Interviewer: The target is glutathione peroxidase from Xanthomonadaceae: MSDTPPDRLAVNPQSPFHDADVLARGVGVRFNGIERDDVEEYSVSEGWIRVQAGKARDRRGNPMTLKLKGTVEPYFLAAK

The starting antibody Fv is: VH: QVQLQQSGSEMARPGASVKLPCKASGDIITSSAIHWVKQRHGHGPEWIGNIYPGDGDTNYAEKFKNKVTLTVDRSSRTVYMHLSRLTSEDSAVYYCTRKFKLSGLKYWGQGTSLTVSS VL: DILMTQTPLSLPVSLGDQASISCRSSQNLVDSEGLTYLEWYLQRPGQSPKLLIYKATVRASGVPDRFSGSGSGTDFTLKISRVEAEDLGIYYCFQSFQTPYTFGGGTKLEIK

A model of the two together, with the target as the first chain:
């Protein structure tokens, strides 16, 4: 029983990669060997994470995100 | 297991300053923010502001920007909220919070009860 | 600033009742990707707030399925299908769409 988060996961409920059961367990991400708690979406096979770009807003005032390329290692925060 | 440790009670006189700690457990200097919330007895909570411990960047609600300063001590893994020019209106419970965004988990400190009295 | 208006202010119930709490924001909380920045909290006496629902509809870790969140845009609802004693306390909605982040005024769920 491998207990590894999926290849791709998104917090956005409208995303096809949203998975409420996985999110309820909590998923941490190591990106390029460094733990991050600000990841809103990732893909292991494509090698990227999506994070909010600090205070930056688009012209509608909505939060902006950045897609950062690198090595992605997701892990569960809590055992089930 | 406690993820954010706060002091239980603090007392101060009007006009003084205090420094409230929020110590994070584990390996935790990240690009995500630590947020602070004020709650006066009998009132709803208020968002004060946040700090990104990785680079020290801060945001404050306008009403708190001349009252509160947030800092981080990376060596002790502690975020501090500094409150200045205390009045009785500053008597409240102060919480620090943190959330992993790919998670239904949100961590709250136990709260620090600040009493400002003459 | 985004104003969060909750109704009712007080909601007396009997155990086992269904309860419904409304929250209205003064501005749209949904971004262009469809992500909603709305959370629900329960605060029991003497305790810190506990996250129940995030992104308007997603139950937080350890939250029973009798809690459900709905709504989008400016109009949001928290429902409790069968109220239990542990559900009593004050419920707050909260927006993290735009700083300063703001809470609603609260709804007290209490035994009638």
């Amino acid at each position: 029983m491998s207990d590894t988060p999926p290849d791709r996961l998104a917090v956005n409920p409208q995303s096809p990669f949203h998975d409420a059961d996985v999110l309820a367990r909590g998923v941490g991400v190591r990106f390029n060997g460094i733990e991050r708690d600000d990841v809103e979406e990732y893909s292991v096979s494509e090698g990227w994470i999506r994070v909010q770009a600090g205070k930056a807003r688009d012209r509608r005032g909505n939060p902006m995100t950045l897609k950062l390329k690198g090595t992605v290692e997701p892990y569960f925060l809590a055992a089930k | 297991q406690v993820q954010l440790q706060q002091s239980g009670s603090e007392m101060a006189r009007p006009g003084a300053s205090v420094k409230l700690p929020c110590k994070a457990s584990g390996d935790i200097i990240t690009s995500s923010a630590i947020h602070w919330v004020k709650q006066r007895h009998g009132h709803g909570p208020e968002w004060i502001g946040n700090i990104y411990p990785g680079d020290g960047d801060t945001n404050y609600a306008e009403k708190f920007k001349n009252k509160v300063t947030l800092t981080v001590d990376r060596s002790s893994r502690t975020v501090y909220m500094h409150l200045s020019r205390l009045t009785s209106e500053d008597s409240a419970v102060y919480y620090c919070t943190r959330k992993f965004k790919l998670s239904g988990l949100k961590y709250w400190g136990q709260g620090t009860s600040l009493t400002v009295s003459s | 600033d985004i104003l969060m208006t909750q109704t009712p202010l007080s909601l007396p119930v009997s155990l086992g009742d269904q309860a419904s709490i409304s929250c209205r924001s003064s501005q749209n909380l949904v971004d262009s990707e469809g992500l909603t920045y709305l959370e629900w909290y329960l605060q029991r006496p003497g305790q810190s707030p506990k996250l129940l629902i995030y992104k308007a509809t997603v139950r937080a870790s350890g939250v029973p399925d009798r809690f459900s969140g709905s709504g989008s845009g400016t109009d949001f609802t928290l429902k409790i299908s069968r109220v239990e004693a542990e559900d009593l306390g004050i419920y707050y909605c909260f927006q993290s769409f735009q700083t300063p982040y703001t809470f609603g005024g609260g709804t007290k769920l209490e035994i009638k």

Designer: All structures and binding outcomes here are computed predictions, not measurements.

Interviewer: With each chain numbered sequentially, the first round makes heavy-chain D57G, R98N and F100A. What happens?

Designer: The variant is predicted to bind worse. Position 57 in CDR-H2 loses its salt bridge to target K55. In CDR-H3, the salt bridge from 98 to target D37 becomes a hydrogen bond, and alanine at 100 cannot reach target L77. Any of these losses could matter, and the starting design remains the parent sequence.

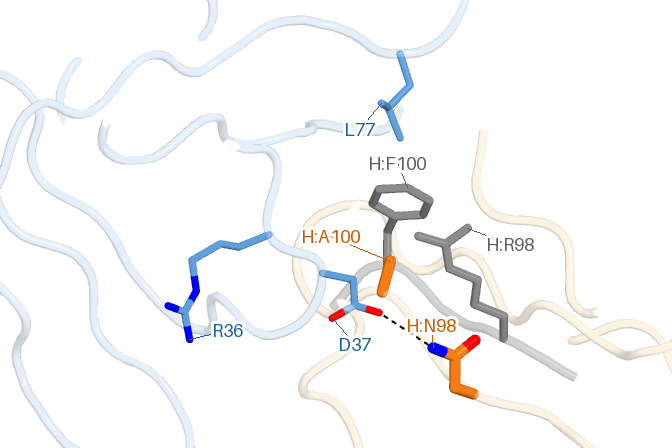
Heavy-chain F100A and R98N near target R36, D37 and L77, with old side chains gray, new ones orange and target residues blue. In every panel, a dashed line is a polar contact in that particular model; the description keeps to bonds found in a majority of the models.

Interviewer: What about heavy-chain F100R?

Designer: It is expected to help. Arginine still lies against target D37 and L77, and adds a salt bridge to target E35 and a hydrogen bond to Y75. Its long stem probably stands in for the ring while its tip finds polar partners. This becomes the parent sequence.

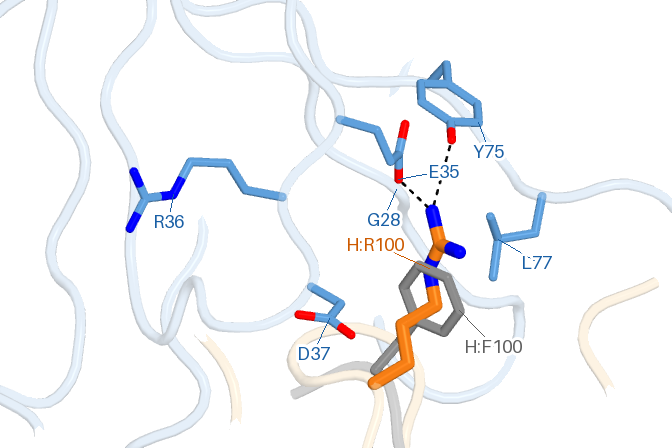
Heavy-chain F100R with target E35, D37, Y75 and L77.

Interviewer: And light-chain Y54K, in the framework?

Designer: The modelled interaction gets much weaker. Tyrosine only grazes target L23, and lysine finds no lasting partner. Heavy-chain R100 also leaves target L77, but these small changes hardly explain so large a drop.

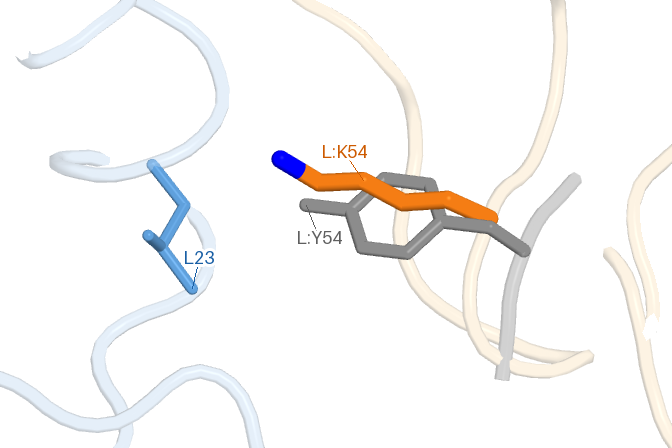
Light-chain Y54K beside target L23.

Interviewer: How does heavy-chain L102G fare with light-chain S32N and Y37F?

Designer: The predicted effect is strongly negative, with no reliable placement of the antibody. Heavy-chain L102 normally fills a hydrophobic pocket of target L9, V11, L23, V27, V39 and Y42. Glycine would leave it empty, a plausible cause, though the two CDR-L1 substitutions may contribute.

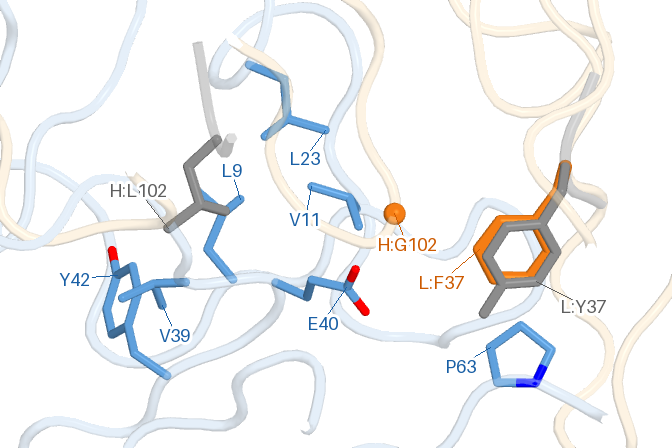
Heavy-chain L102G and light-chain Y37F, overlaid on the parent pose near target L9, V39, Y42 and P63.

Interviewer: What do heavy-chain K101R and light-chain F97L do?

Designer: Predicted binding is about the same. Arginine preserves lysine's salt bridge to target E40 and hydrogen bond to Q52, while leucine in CDR-L3 covers target N62 and P63 as phenylalanine does. Neither is carried forward.

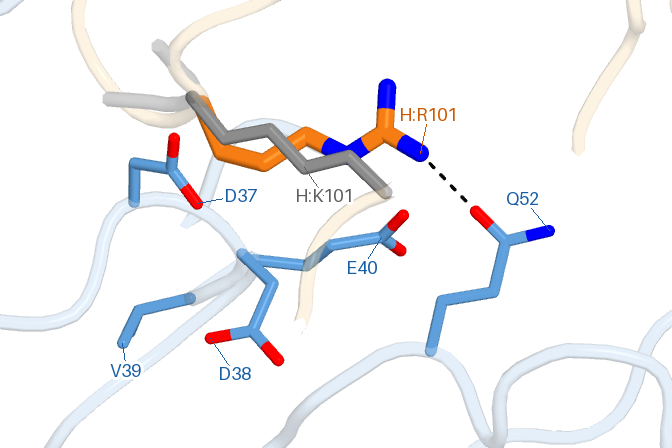
Heavy-chain K101R with target D37, E40 and Q52.

Interviewer: Next come heavy-chain D27Y and S32A with light-chain S61Y.

Designer: Together they are expected to hurt badly, and no trustworthy pose emerges. Alanine removes a CDR-H1 hydroxyl where the parent hydrogen-bonds to target D37, and the light-chain substitution replaces a serine bonded to the backbone of target A24. The blame cannot be divided among the three.

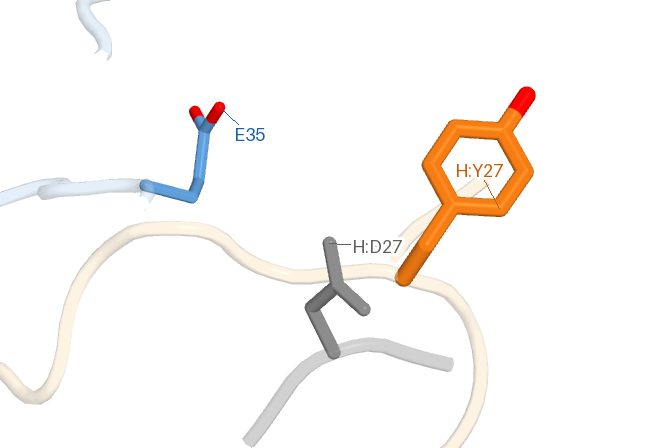
Heavy-chain D27Y, overlaid on the parent pose near target E35.

Interviewer: And heavy-chain R98K and R100P with light-chain K55R?

Designer: This variant is predicted to bind far worse, and its position on the target is uncertain. Proline cannot reproduce arginine's bonds to target E35 and Y75, and may distort CDR-H3. The two conservative swaps, beside target D37 and P13, could matter too.

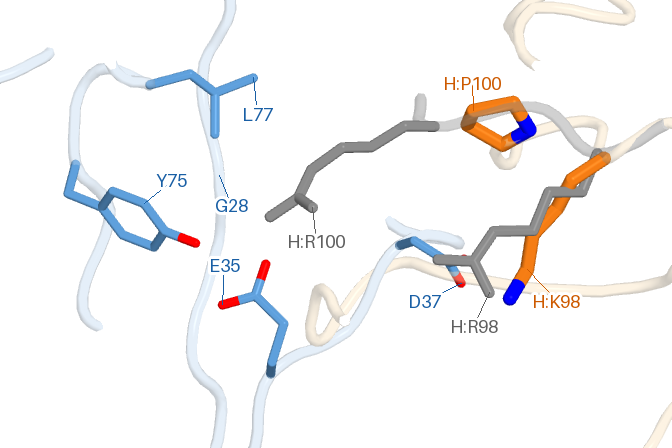
Heavy-chain R100P and R98K, overlaid on the parent pose near target E35, D37 and Y75.

Interviewer: What comes of heavy-chain K101N and L102F?

Designer: The modelled interaction gets much stronger. Asparagine gives up the salt bridge to target E40 but hydrogen-bonds to the backbone of target V27, R36, D38 and V39. Phenylalanine occupies leucine's pocket, its backbone bond shifting from target V27 to V39. A short amide and a larger ring may seat the loop more snugly, although their contributions are not separated. Both enter the parent sequence, even though heavy-chain R100 loses its salt bridge to target E35.

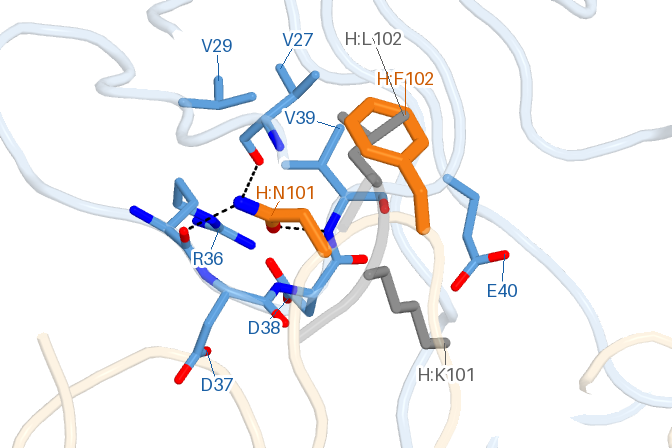
Heavy-chain K101N and L102F with target V27, R36, D37, D38 and V39.

Interviewer: What does heavy-chain F102Y do?

Designer: It is expected to hurt considerably. The ring stays in the pocket, exchanging contact with target L9 for V29, while CDR-H1 loses hydrogen bonds to target D37. The added hydroxyl is probably costly to bury among hydrophobic side chains.

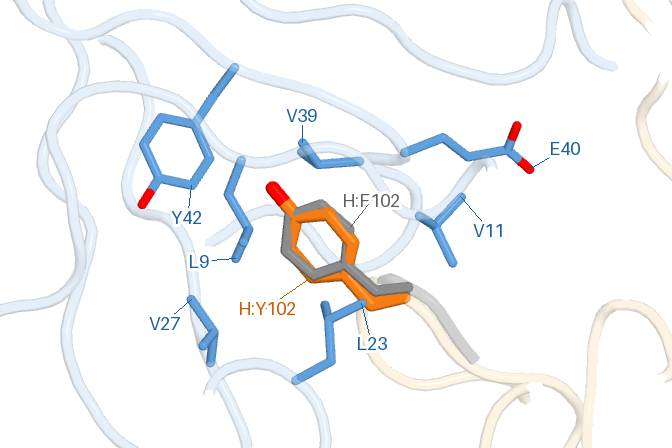
Heavy-chain F102Y among target L9, V11, L23, V27, V39 and Y42.

Interviewer: How about light-chain G34T, in CDR-L1?

Designer: The predicted effect is neutral. Glycine merely brushes target Q14, whereas threonine hydrogen-bonds to target N12. However, heavy-chain S31 loses bonds to target D37 and D38, perhaps offsetting the gain. Glycine stays.

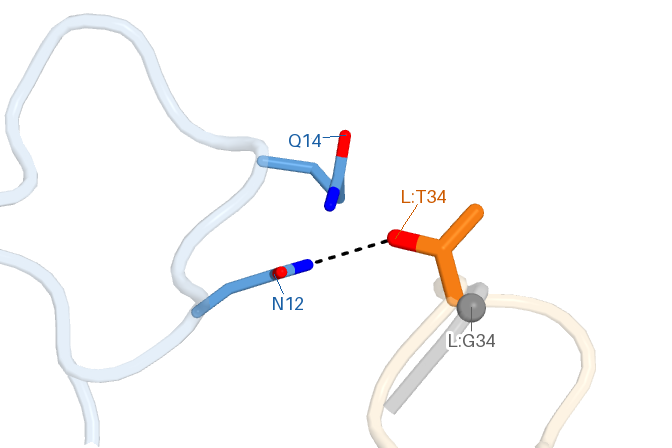
Light-chain G34T near target N12 and Q14.

Interviewer: And heavy-chain N59Y, in CDR-H2?

Designer: The modelled interaction is essentially unchanged. Either side chain rests against target K55, so the ring seems to offer nothing extra. The parent sequence keeps asparagine.

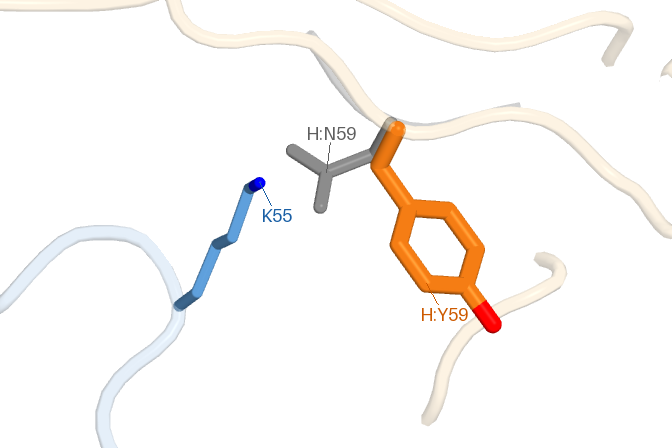
Heavy-chain N59Y beside target K55.

Interviewer: What happens with heavy-chain Y107R?

Designer: It is predicted to bind about as well. Tyrosine at this end of CDR-H3 only skims target L77, and arginine makes no consistent contact, suggesting a peripheral position. The substitution is not kept.

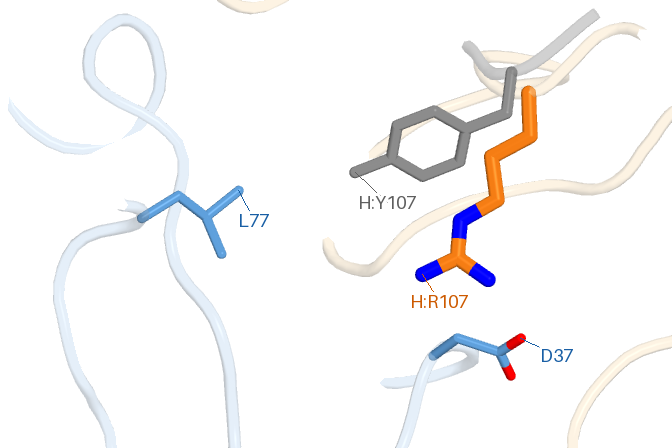
Heavy-chain Y107R near target D37 and L77.

Interviewer: This round combines heavy-chain Y52R and F102Y with light-chain G34A.

Designer: The predicted effect is sharply negative, leaving no dependable pose to inspect. Heavy-chain F102Y is a likely contributor, given its result alone. Removing the heavy-chain Y52 ring from target G54, or adding the light-chain methyl group, may also play a part.

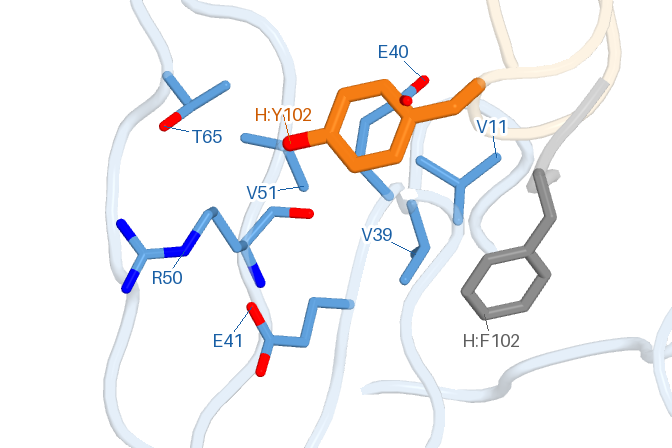
Heavy-chain F102Y, overlaid on the parent pose near target V11, V39 and E40.

Interviewer: What about heavy-chain R100Y with light-chain L35Y and S61M?

Designer: That combination is predicted to bind better. Heavy-chain Y100 keeps contact with target L77 and adds G28 and D37. Light-chain Y35 extends from target N12 to E40 and T65, and light-chain M61 trades target A24 for R25, G26 and L77. Light-chain Y54 also gains a hydrogen bond to target E40. Broader packing probably explains the gain, though no single substitution can claim it. All three join the parent sequence.

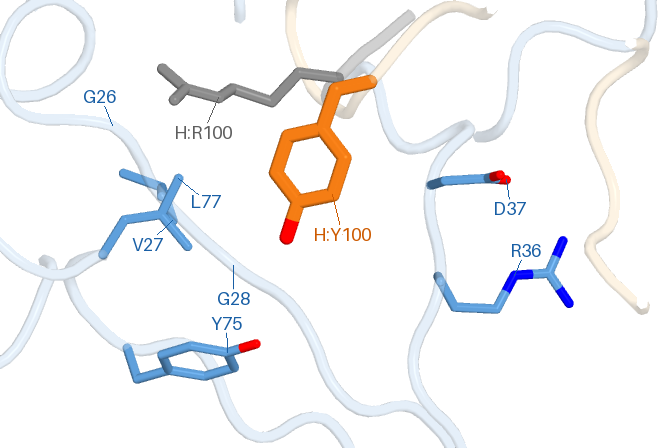
Heavy-chain R100Y with target G28, D37, Y75 and L77.

Interviewer: How does light-chain Y37I fare?

Designer: The modelled interaction becomes far weaker. Tyrosine rests on target P63, while the shorter, branched isoleucine holds no stable contact. Neighbouring light-chain Y35 also loses target T65, so the ring may both cover the proline and support CDR-L1.

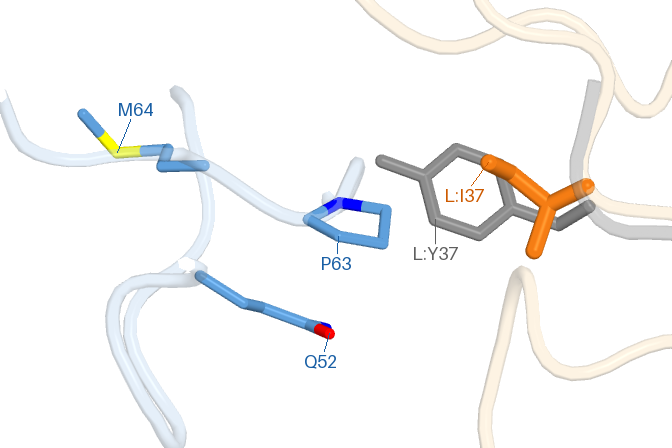
Light-chain Y37I near target Q52, P63 and M64.

Interviewer: And heavy-chain N101F?

Designer: It is expected to hurt a great deal. Phenylalanine touches target V27, G28, E35, R36 and D37, but asparagine's hydrogen bonds to the target backbone disappear. Packing apparently cannot replace polar bonding here.

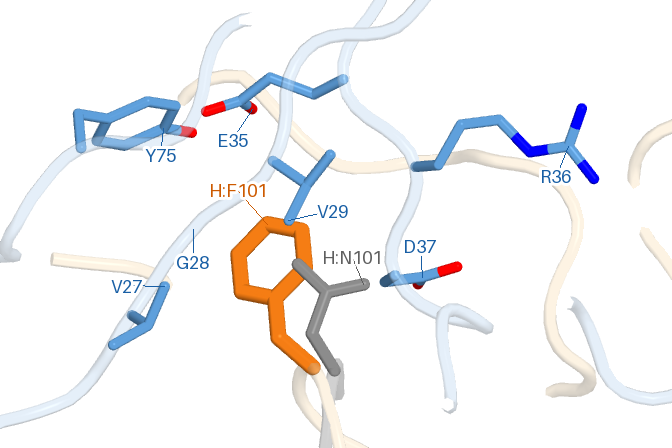
Heavy-chain N101F with target V27, G28, E35, R36 and D37.

Interviewer: Which design is best overall?

Designer: The one carrying heavy-chain F100Y, K101N and L102F with light-chain L35Y and S61M. It has a confidently modelled interface and is predicted to bind far better than the start: VH: QVQLQQSGSEMARPGASVKLPCKASGDIITSSAIHWVKQRHGHGPEWIGNIYPGDGDTNYAEKFKNKVTLTVDRSSRTVYMHLSRLTSEDSAVYYCTRKYNFSGLKYWGQGTSLTVSS VL: DILMTQTPLSLPVSLGDQASISCRSSQNLVDSEGYTYLEWYLQRPGQSPKLLIYKATVRAMGVPDRFSGSGSGTDFTLKISRVEAEDLGIYYCFQSFQTPYTFGGGTKLEIK

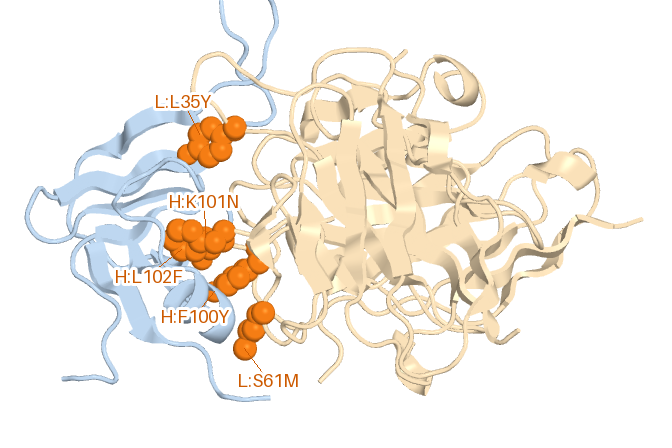
The final complex, with the target pale blue, the antibody pale orange and side chains that differ from the start as orange spheres.

Interviewer: What does this target want from a binder?

Designer: The predictions favor an interface centred on CDR-H3. Heavy-chain F102 fills the hydrophobic pocket, N101 bonds to the target backbone from R36 to V39, and Y100 covers target G28 and L77. Positive heavy-chain R98 and K99 pair with target D37 and E40, while heavy-chain S32 adds hydrogen bonds to that aspartate. Around this core, they favor light-chain tyrosines at 35, 37 and 54 and methionine at 61, though the gains at 35 and 61 appear only in combination.

They disfavor a hydroxyl on the heavy-chain 102 ring, phenylalanine at heavy-chain 101, isoleucine at light-chain 37 and lysine at light-chain 54. Less certainly, because other substitutions accompany them, they also argue against heavy-chain glycine at 102, alanine or proline at 100, and replacing R98.